Scientist: The target is TsaB from unclassified Candidatus Saccharibacteria, the dimerization subunit of the tRNA threonylcarbamoyltransferase complex. Its site combines the end of a helix with neighbouring strands and loops.

The target sequence is MIVLLDTSTPVCRLFFNEDDWQYANEWEAHRELAKGLLAYLQSQLTAQGKTLKDITGLVAYRGPGSFTGLRIGISVLNSLAYAAQVPIVGETGDDWRAKGIARLARGENDEIVLPEYGGEANITTPRK

The starting binder, a nanobody, is EVQLVESGGGLVQAGGSLRLSCVASGITGDLIYVAWYRQPPGNERDWVATIIGRSTYYADSVKGRFTVSRDNAKNTLYLQMNSLEPEDTATYYCWDRRTDIWGQGTLVTVSS

The predicted pose of the binder on its target:
């Protein structure tokens, strides 16, 4: 099972990829994202009769969006990829899920995903 | 010990068909994340097709001509190759992602 995660907004979007079913699971995480994301993922896997051990690959949305939200979601997925020894890729754009799945199918592994670096409209530059 | 053994390679004329098999031995469960790669003579290994769970994925160069499938009862991965072209000439390898085990390869030669 491939897990795809978008934490670019306060609403966390979680997807599972299998031939027979696709869905977006939304969670109004807001400030609870960092503390609750792993437990949320486990609860959604349990709803499918699965566990973390059933994960075969990970796709992280890199942005644009909330810099803090992206860093949290990406950090949790990077840690899971390392602990479970599964591949992880990071993608952008409206087709990020399809691109990520294709890269995993080709045997690609980013090993560590980083948020997309650049100035998005919602990113505030600290004053010097 | 998990081993993968490819078979079914050979010489075939352009436009022809061939079915490759990859038998997994030393395994008691399903092959969940498995792929076919090929290495043309004098070139690097290229990705061909992958099964992940129940989903299948193909390189653009083989899409519509090749079909990957699995028979769980036989622990066997298949590659059905139709409308073969000379550029399909290669040694074909199966690969299991979980164990990172490769087969020894089976040679496919497509004559023009």
């Amino acid at each position: 099972m491939i897990v795809l995660l978008d934490t670019s907004t306060p609403v966390c979007r979680l997807f599972f990829n299998e031939d027979d079913w696709q869905y977006a699971n939304e969670w109004e995480a807001h400030r609870e994202l960092a503390k609750g994301l792993l437990a949320y993922l486990q609860s959604q896997l349990t709803a499918q009769g699965k566990t973390l051990k059933d994960i075969t690959g990970l796709v992280a949305y890199r942005g644009p969006g909330s810099f803090t939200g992206l860093r949290i979601g990406i950090s949790v997925l990077n840690s899971l990829a390392y602990a479970a020894q599964v591949p992880i890729v990071g993608e952008t754009g409206d087709d990020w899920r399809a691109k990520g799945i294709a890269r995993l199918a080709r045997g690609e592994n980013d090993e560590i995903v980083l948020p997309e670096y650049g100035g998005e409209a919602n990113i505030t530059t600290p004053r010097k | 010990e998990v081993q993968l053994v490819e078979s079914g390679g050979g010489l075939v004329q352009a436009g022809g068909s061939l079915r490759l098999s990859c038998v997994a031995s030393g395994i008691t469960g399903d092959l969940i994340y498995v792929a076919w790669y090929r290495q043309p003579p004098g070139n690097e290994r290229d990705w061909v097709a992958t099964i992940i769970g129940r989903s299948t994925y193909y390189a653009d160069s083989v899409k519509g001509r090749f079909t990957v499938s699995r028979d769980n009862a036989k622990n066997t991965l298949y590659l059905q190759m139709n409308s073969l072209e000379p550029e399909d000439t290669a040694t074909y390898y199966c690969w299991d992602r979980r164990t990172d085990i490769w087969g020894q390869g089976t040679l496919v030669t497509v004559s023009s």

Colleague: All structures and binding changes here are computed predictions, unconfirmed by measurement. Numbering runs sequentially along each chain, without an antibody scheme. The target's helix supplies I101, L104, A105 and R106, its strands M1 and I2, and its loops N17, E18, T56, P87, G107 and E108.

Scientist: The first candidate changes Y to W at position 33, in the binder's CDR1. What happens?

Colleague: The tyrosine rests on target T56 and hydrogen-bonds to the L104 backbone. The mutation is predicted to boost binding greatly, making this the current lead. Tryptophan contacts target I2, T56 and L104, and the pose shifts. Broader nonpolar coverage probably outweighs losing that hydrogen bond and another from binder Y37 to target R106.

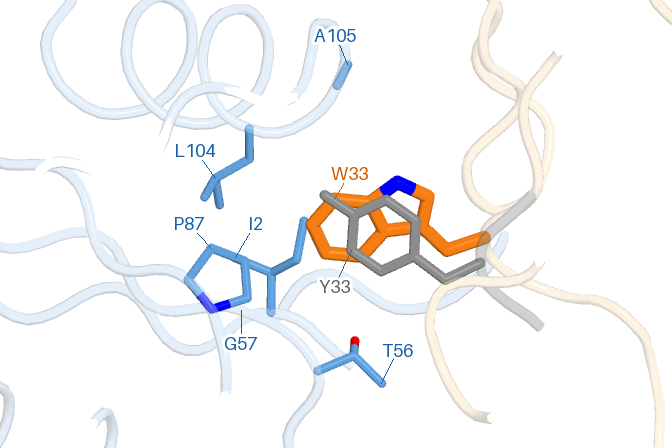
Y to W at binder position 33, with the old side chain gray, the new one orange, and target residues including I2, T56 and L104 blue. The close-ups each come from a single predicted structure, whose polar contacts are dashed; the discussion ignores those that don't recur across predictions.

Scientist: What about Y to H at position 57, in CDR2?

Colleague: This tyrosine lies against target A102 and A105. Histidine is expected to hurt. It keeps both contacts and adds target I101, but a smaller, more polar ring may suit this nonpolar patch less well.

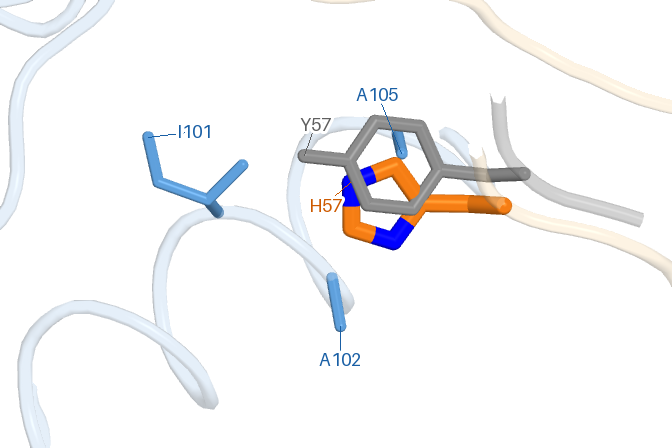
Y to H at position 57, beside target I101, A102 and A105.

Scientist: And I to N at position 52, also in CDR2?

Colleague: Isoleucine touches target I2 and A105. Asparagine is predicted to destabilize the complex severely. No reliable pose emerges; perhaps the short amide gives up nonpolar contact without reaching suitable polar partners.

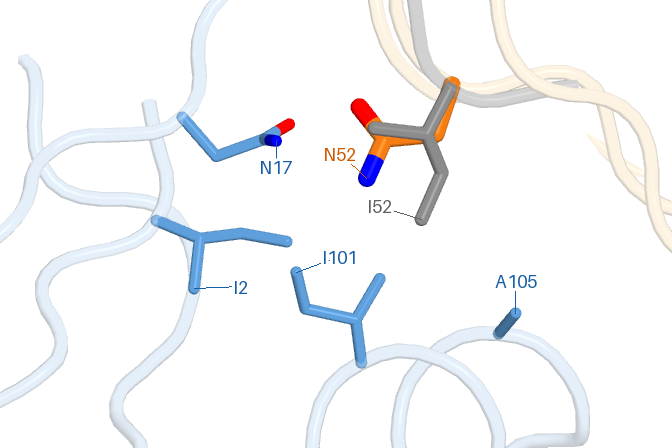
I to N at position 52, overlaid on the earlier pose, with target I2, N17, I101 and A105.

Scientist: In CDR3, how does R to T at position 97 fare?

Colleague: The arginine leans on target T56. Replacing it is expected to reduce affinity sharply, and the binder's placement becomes uncertain. Threonine may lack the reach needed here.

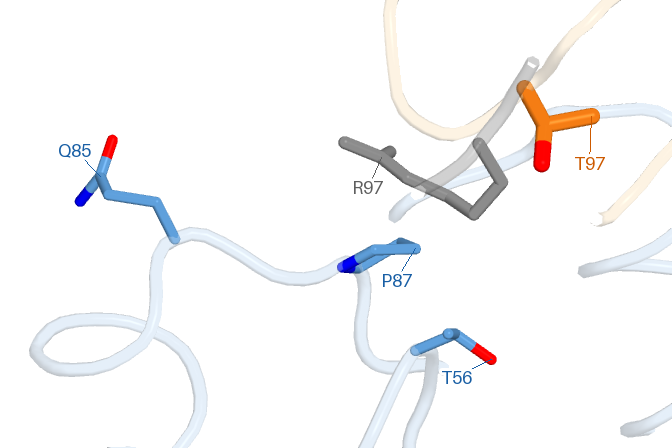
R to T at position 97, with target T56, Q85 and P87.

Scientist: Next door, what about R to P at position 98?

Colleague: That arginine only grazes target T56. Proline is predicted to diminish binding. It sits more firmly against T56, so the contacts don't explain the loss.

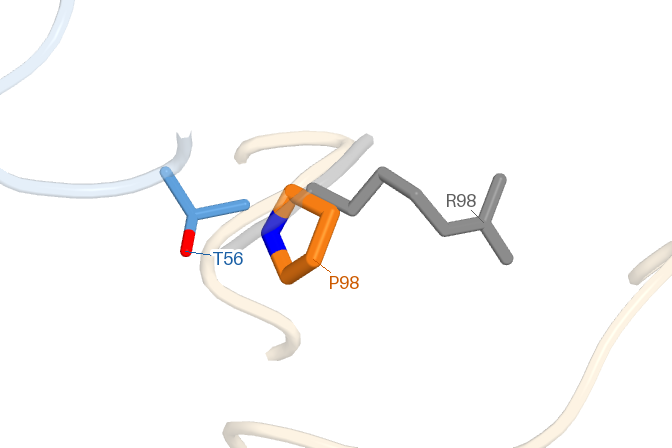
R to P at position 98, beside target T56.

Scientist: Suppose the mutation is Y to Q at position 57, where the ring covers target A102 and A105?

Colleague: That is expected to hurt badly, leaving no dependable pose. A flexible amide probably cannot replace the ring's flat surface against the helix.

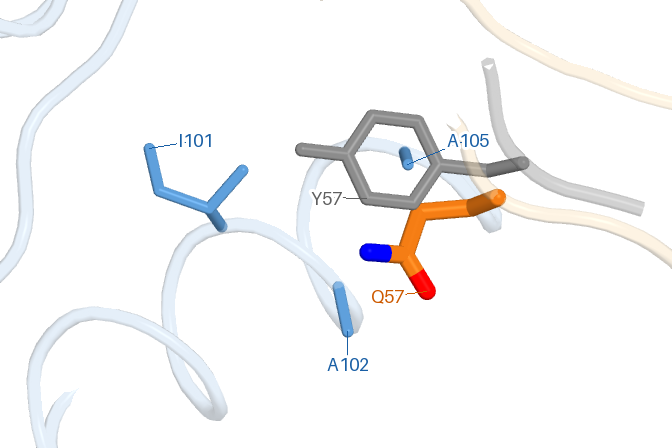
Y to Q at position 57, with target I101, A102 and A105.

Scientist: And Y to W at position 57, against those same target alanines?

Colleague: Tryptophan is predicted to destabilize the complex greatly. The binding geometry is unresolved, but the double ring may be too bulky for this spot.

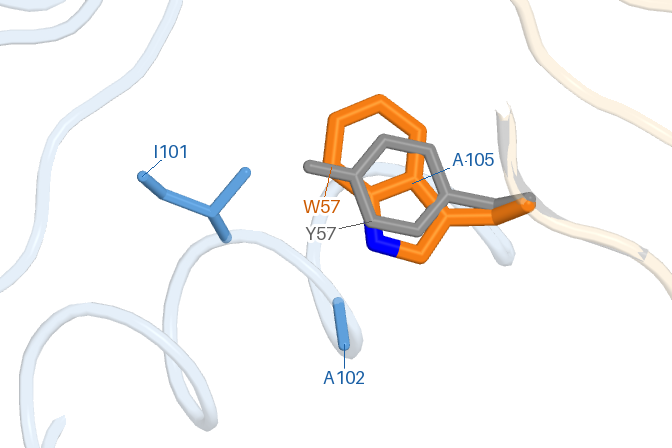
Y to W at position 57, overlaid on the earlier pose, with target I101, A102 and A105.

Scientist: What does I to F at position 52 do?

Colleague: It replaces the side chain touching target I2 and A105, and is expected to reduce affinity steeply. No trustworthy pose results. A rigid ring may fit poorly here, however hydrophobic it is.

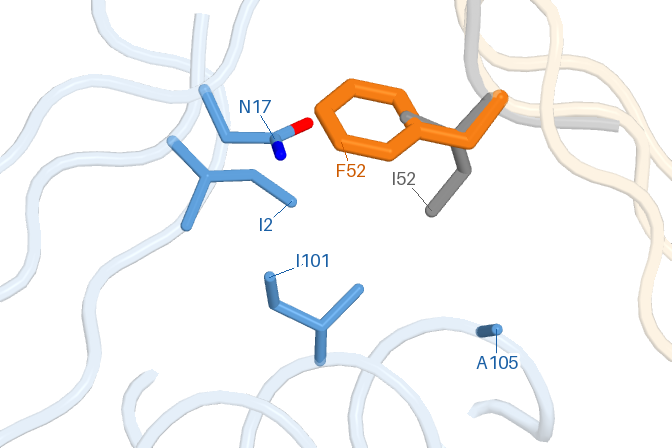
I to F at position 52, overlaid on the earlier pose, with target I2, N17, I101 and A105.

Scientist: How about I to E at position 52, again starting from contacts with target I2 and A105?

Colleague: Glutamate is predicted to stabilize the complex, and joins W33 in the current lead. It hydrogen-bonds to target N17, T56 and the M1 backbone while lying against I2 and T56. Its reach and ability to accept several hydrogen bonds probably outweigh the nearby negative charge of target E18.

The pose also shifts. Binder Y37 regains its bond to the target R106 backbone, binder Y57 bonds to target N17, and binder W95 meets target G107. Meanwhile, binder R54 loses its salt bridge to target D20.

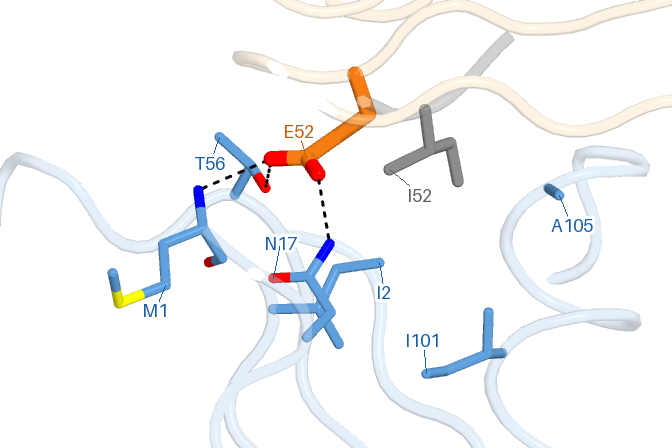
I to E at position 52, with target residues including M1, I2, N17 and T56.

Scientist: Back in CDR1, what about I to H at position 32?

Colleague: Isoleucine just brushes target T56. The mutation is predicted to diminish binding substantially. Histidine only skims target M1 and T56, but binder W95 leaves target G107, and binder R97 loses hydrogen bonds to the target L104 and G107 backbones. The damage therefore seems indirect, passing through CDR3.

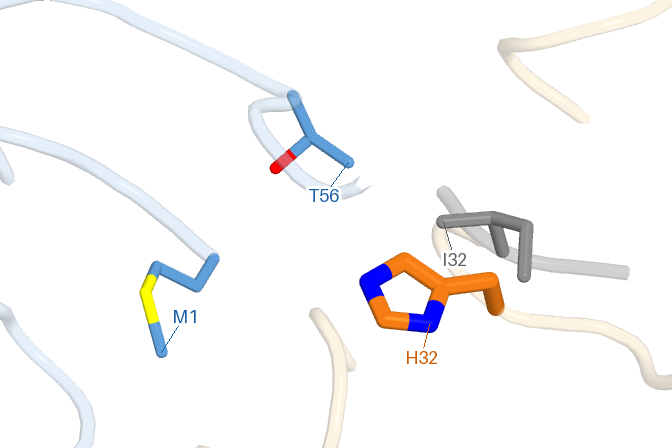
I to H at position 32, near target M1 and T56.

Scientist: How does Y to H at position 57 behave in the current lead?

Colleague: Tyrosine now hydrogen-bonds to target N17 and covers I101 and A105. Here histidine is expected to hurt severely. Only the A105 contact survives, suggesting that the shorter side chain cannot span the target's helix and loop.

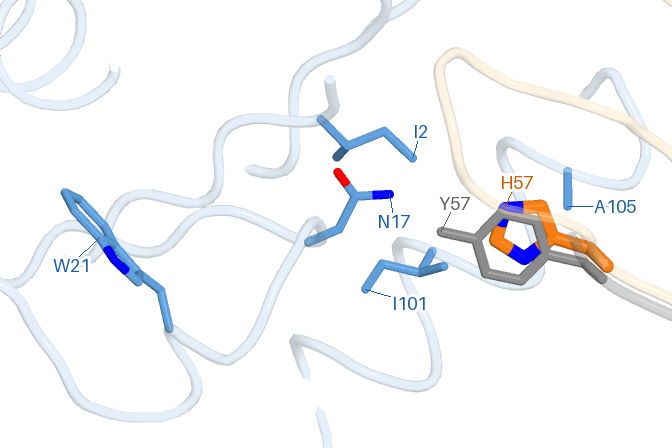
Y to H at position 57, with target residues including N17, I101 and A105.

Scientist: And R to T at position 97 in this setting?

Colleague: Arginine now lies along target P87 and G107, hydrogen-bonding to the backbones of L104, G107 and E108. Threonine is predicted to destabilize the complex drastically, with no convincing pose. It is probably too short, and lacks the multiple donors of arginine's guanidinium group.

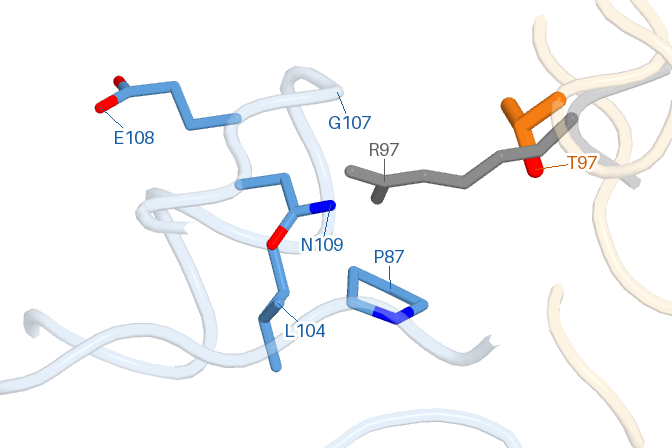
R to T at position 97, overlaid on the earlier pose, with target residues including P87, L104, G107 and E108.

Scientist: What comes of R to P at position 54, in CDR2?

Colleague: The arginine makes only glancing contact with target E18. Proline is expected to enhance affinity and is carried into the current lead. Its ring settles against E18, and its restricted backbone may also steady the binder's loop.

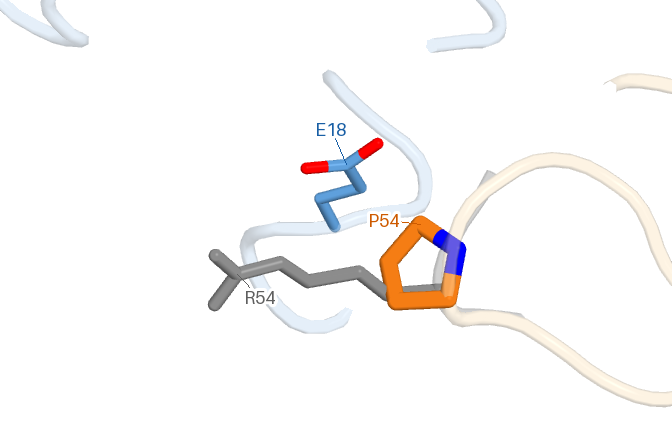
R to P at position 54, beside target E18.

Scientist: Then S to G at position 55?

Colleague: Serine lightly touches target N17 and E18. This candidate is predicted to diminish binding greatly. Glycine makes no lasting target contact. Such small contact changes hardly explain the drop, though glycine might loosen CDR2.

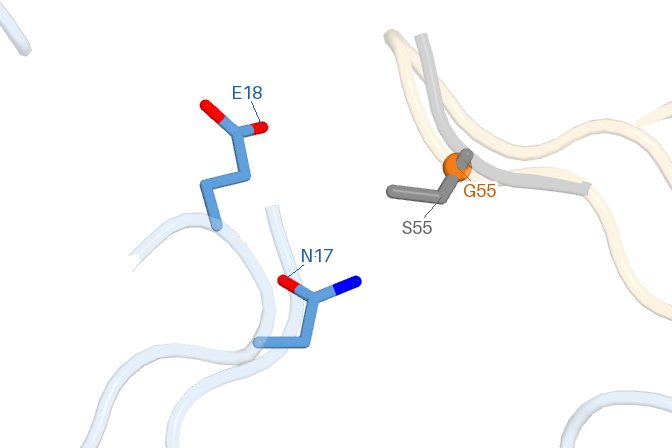
S to G at position 55, near target N17 and E18.

Scientist: What about T to S at position 50, in CDR2?

Colleague: Threonine presses against target A105 and hydrogen-bonds to its backbone. Serine is expected to reduce affinity. The bond remains but the packing goes, so threonine's methyl group probably matters, even though binder W33 gains contact with target P87.

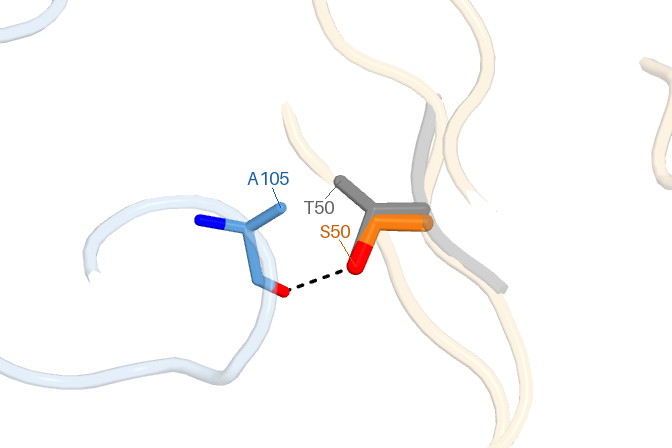
T to S at position 50, beside target A105.

Scientist: And Y to F at position 57, where tyrosine bonds to target N17 and rests on I101 and A105?

Colleague: That is expected to hurt a great deal. Phenylalanine keeps both helix contacts but cannot make the hydrogen bond, and binder E52 loses contact with target I2. The hydroxyl appears important alongside the ring.

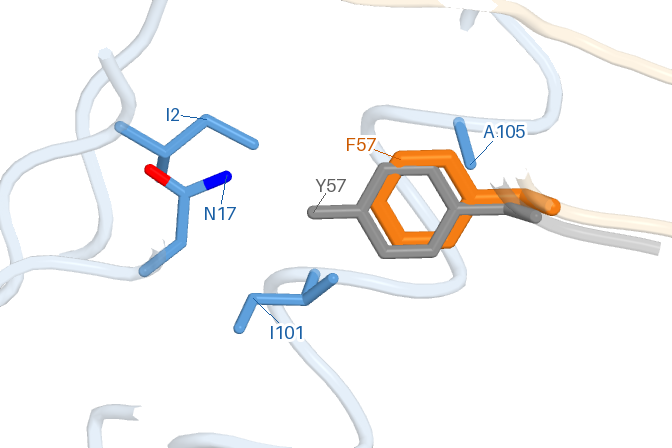
Y to F at position 57, with target I2, N17, I101 and A105.

Scientist: What happens with W to Y at position 33, restoring the starting residue?

Colleague: Tryptophan spans target I2, T56 and L104. The reversal is predicted to diminish binding. Tyrosine keeps T56 and recovers the L104 backbone bond but loses packing on I2 and L104, again suggesting that broad coverage is worth more here.

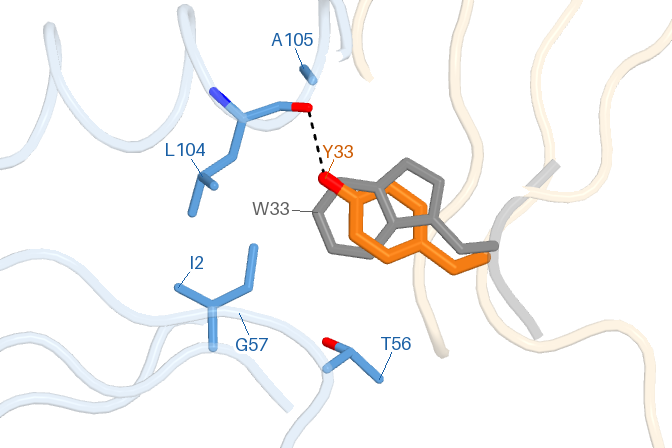
W to Y at position 33, with target residues including I2, T56 and L104.

Scientist: How about T to Y at position 50?

Colleague: Threonine holds target A105 through packing and a backbone bond. Tyrosine is predicted to destabilize the complex heavily. The binder adopts a different pose, with the ring on target T9, P10 and V11, probably because it cannot fit beside the helix.

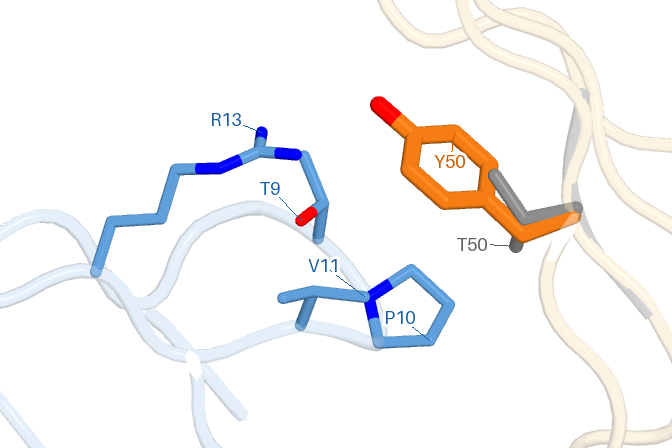
T to Y at position 50, with the earlier binder overlaid on the new pose, near target T9, P10, V11 and R13.

Scientist: And R to P at position 98 in the current lead?

Colleague: This arginine now has no persistent target contact. Proline is expected to help, and is kept. It has no stable contact either, so contacts don't explain the gain. Proline may favor a CDR3 shape that suits this lead but not the earlier one.

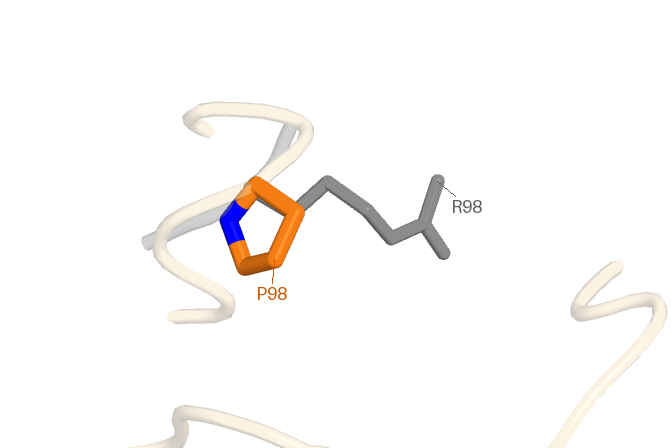
R to P at position 98, with no target residue close enough to draw.

Scientist: Which design comes out best overall?

Colleague: The one carrying W33, E52, P54 and P98. Together these mutations are predicted to boost binding greatly over the start, with a confidently modelled interface.

Its sequence is EVQLVESGGGLVQAGGSLRLSCVASGITGDLIWVAWYRQPPGNERDWVATIEGPSTYYADSVKGRFTVSRDNAKNTLYLQMNSLEPEDTATYYCWDRPTDIWGQGTLVTVSS

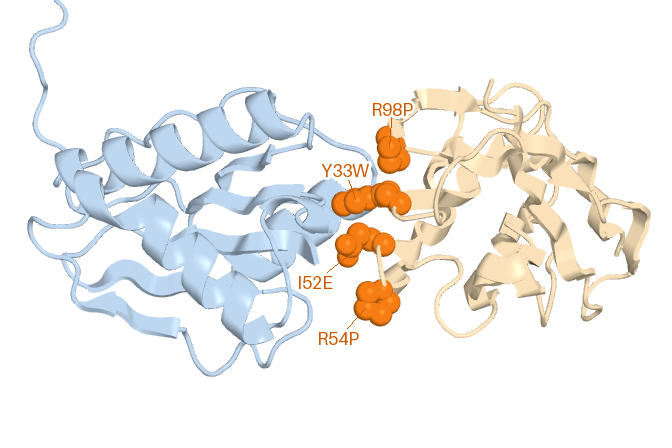
The whole final complex, with the target pale blue, the binder pale orange, and side chains that differ from the start as orange spheres.

Scientist: So what does this target want from a binder?

Colleague: The predictions favor hydrogen bonds to the target backbone around the helix end, supported by close packing. Binder Y37, W47, T50 and R97 supply those bonds, although the framework residues Y37 and W47 are never varied. Position 50 suits a small hydroxyl-bearing side chain with a methyl group, and position 97 a long one with several donors.

They also favor a broad aromatic at binder position 33 over target I2, T56 and L104, and glutamate at 52 to reach target M1, N17 and T56. At 57, tyrosine offers a ring for the helix and a hydroxyl for target N17. Prolines at 54 and 98 are favored once E52 is present, though the effect at 98 depends on context.

The changes they advise against in the binder are bulky rings at 50 or 52, asparagine at 52, histidine at 32, glycine at 55, threonine at 97, and even close substitutes for tyrosine at 57.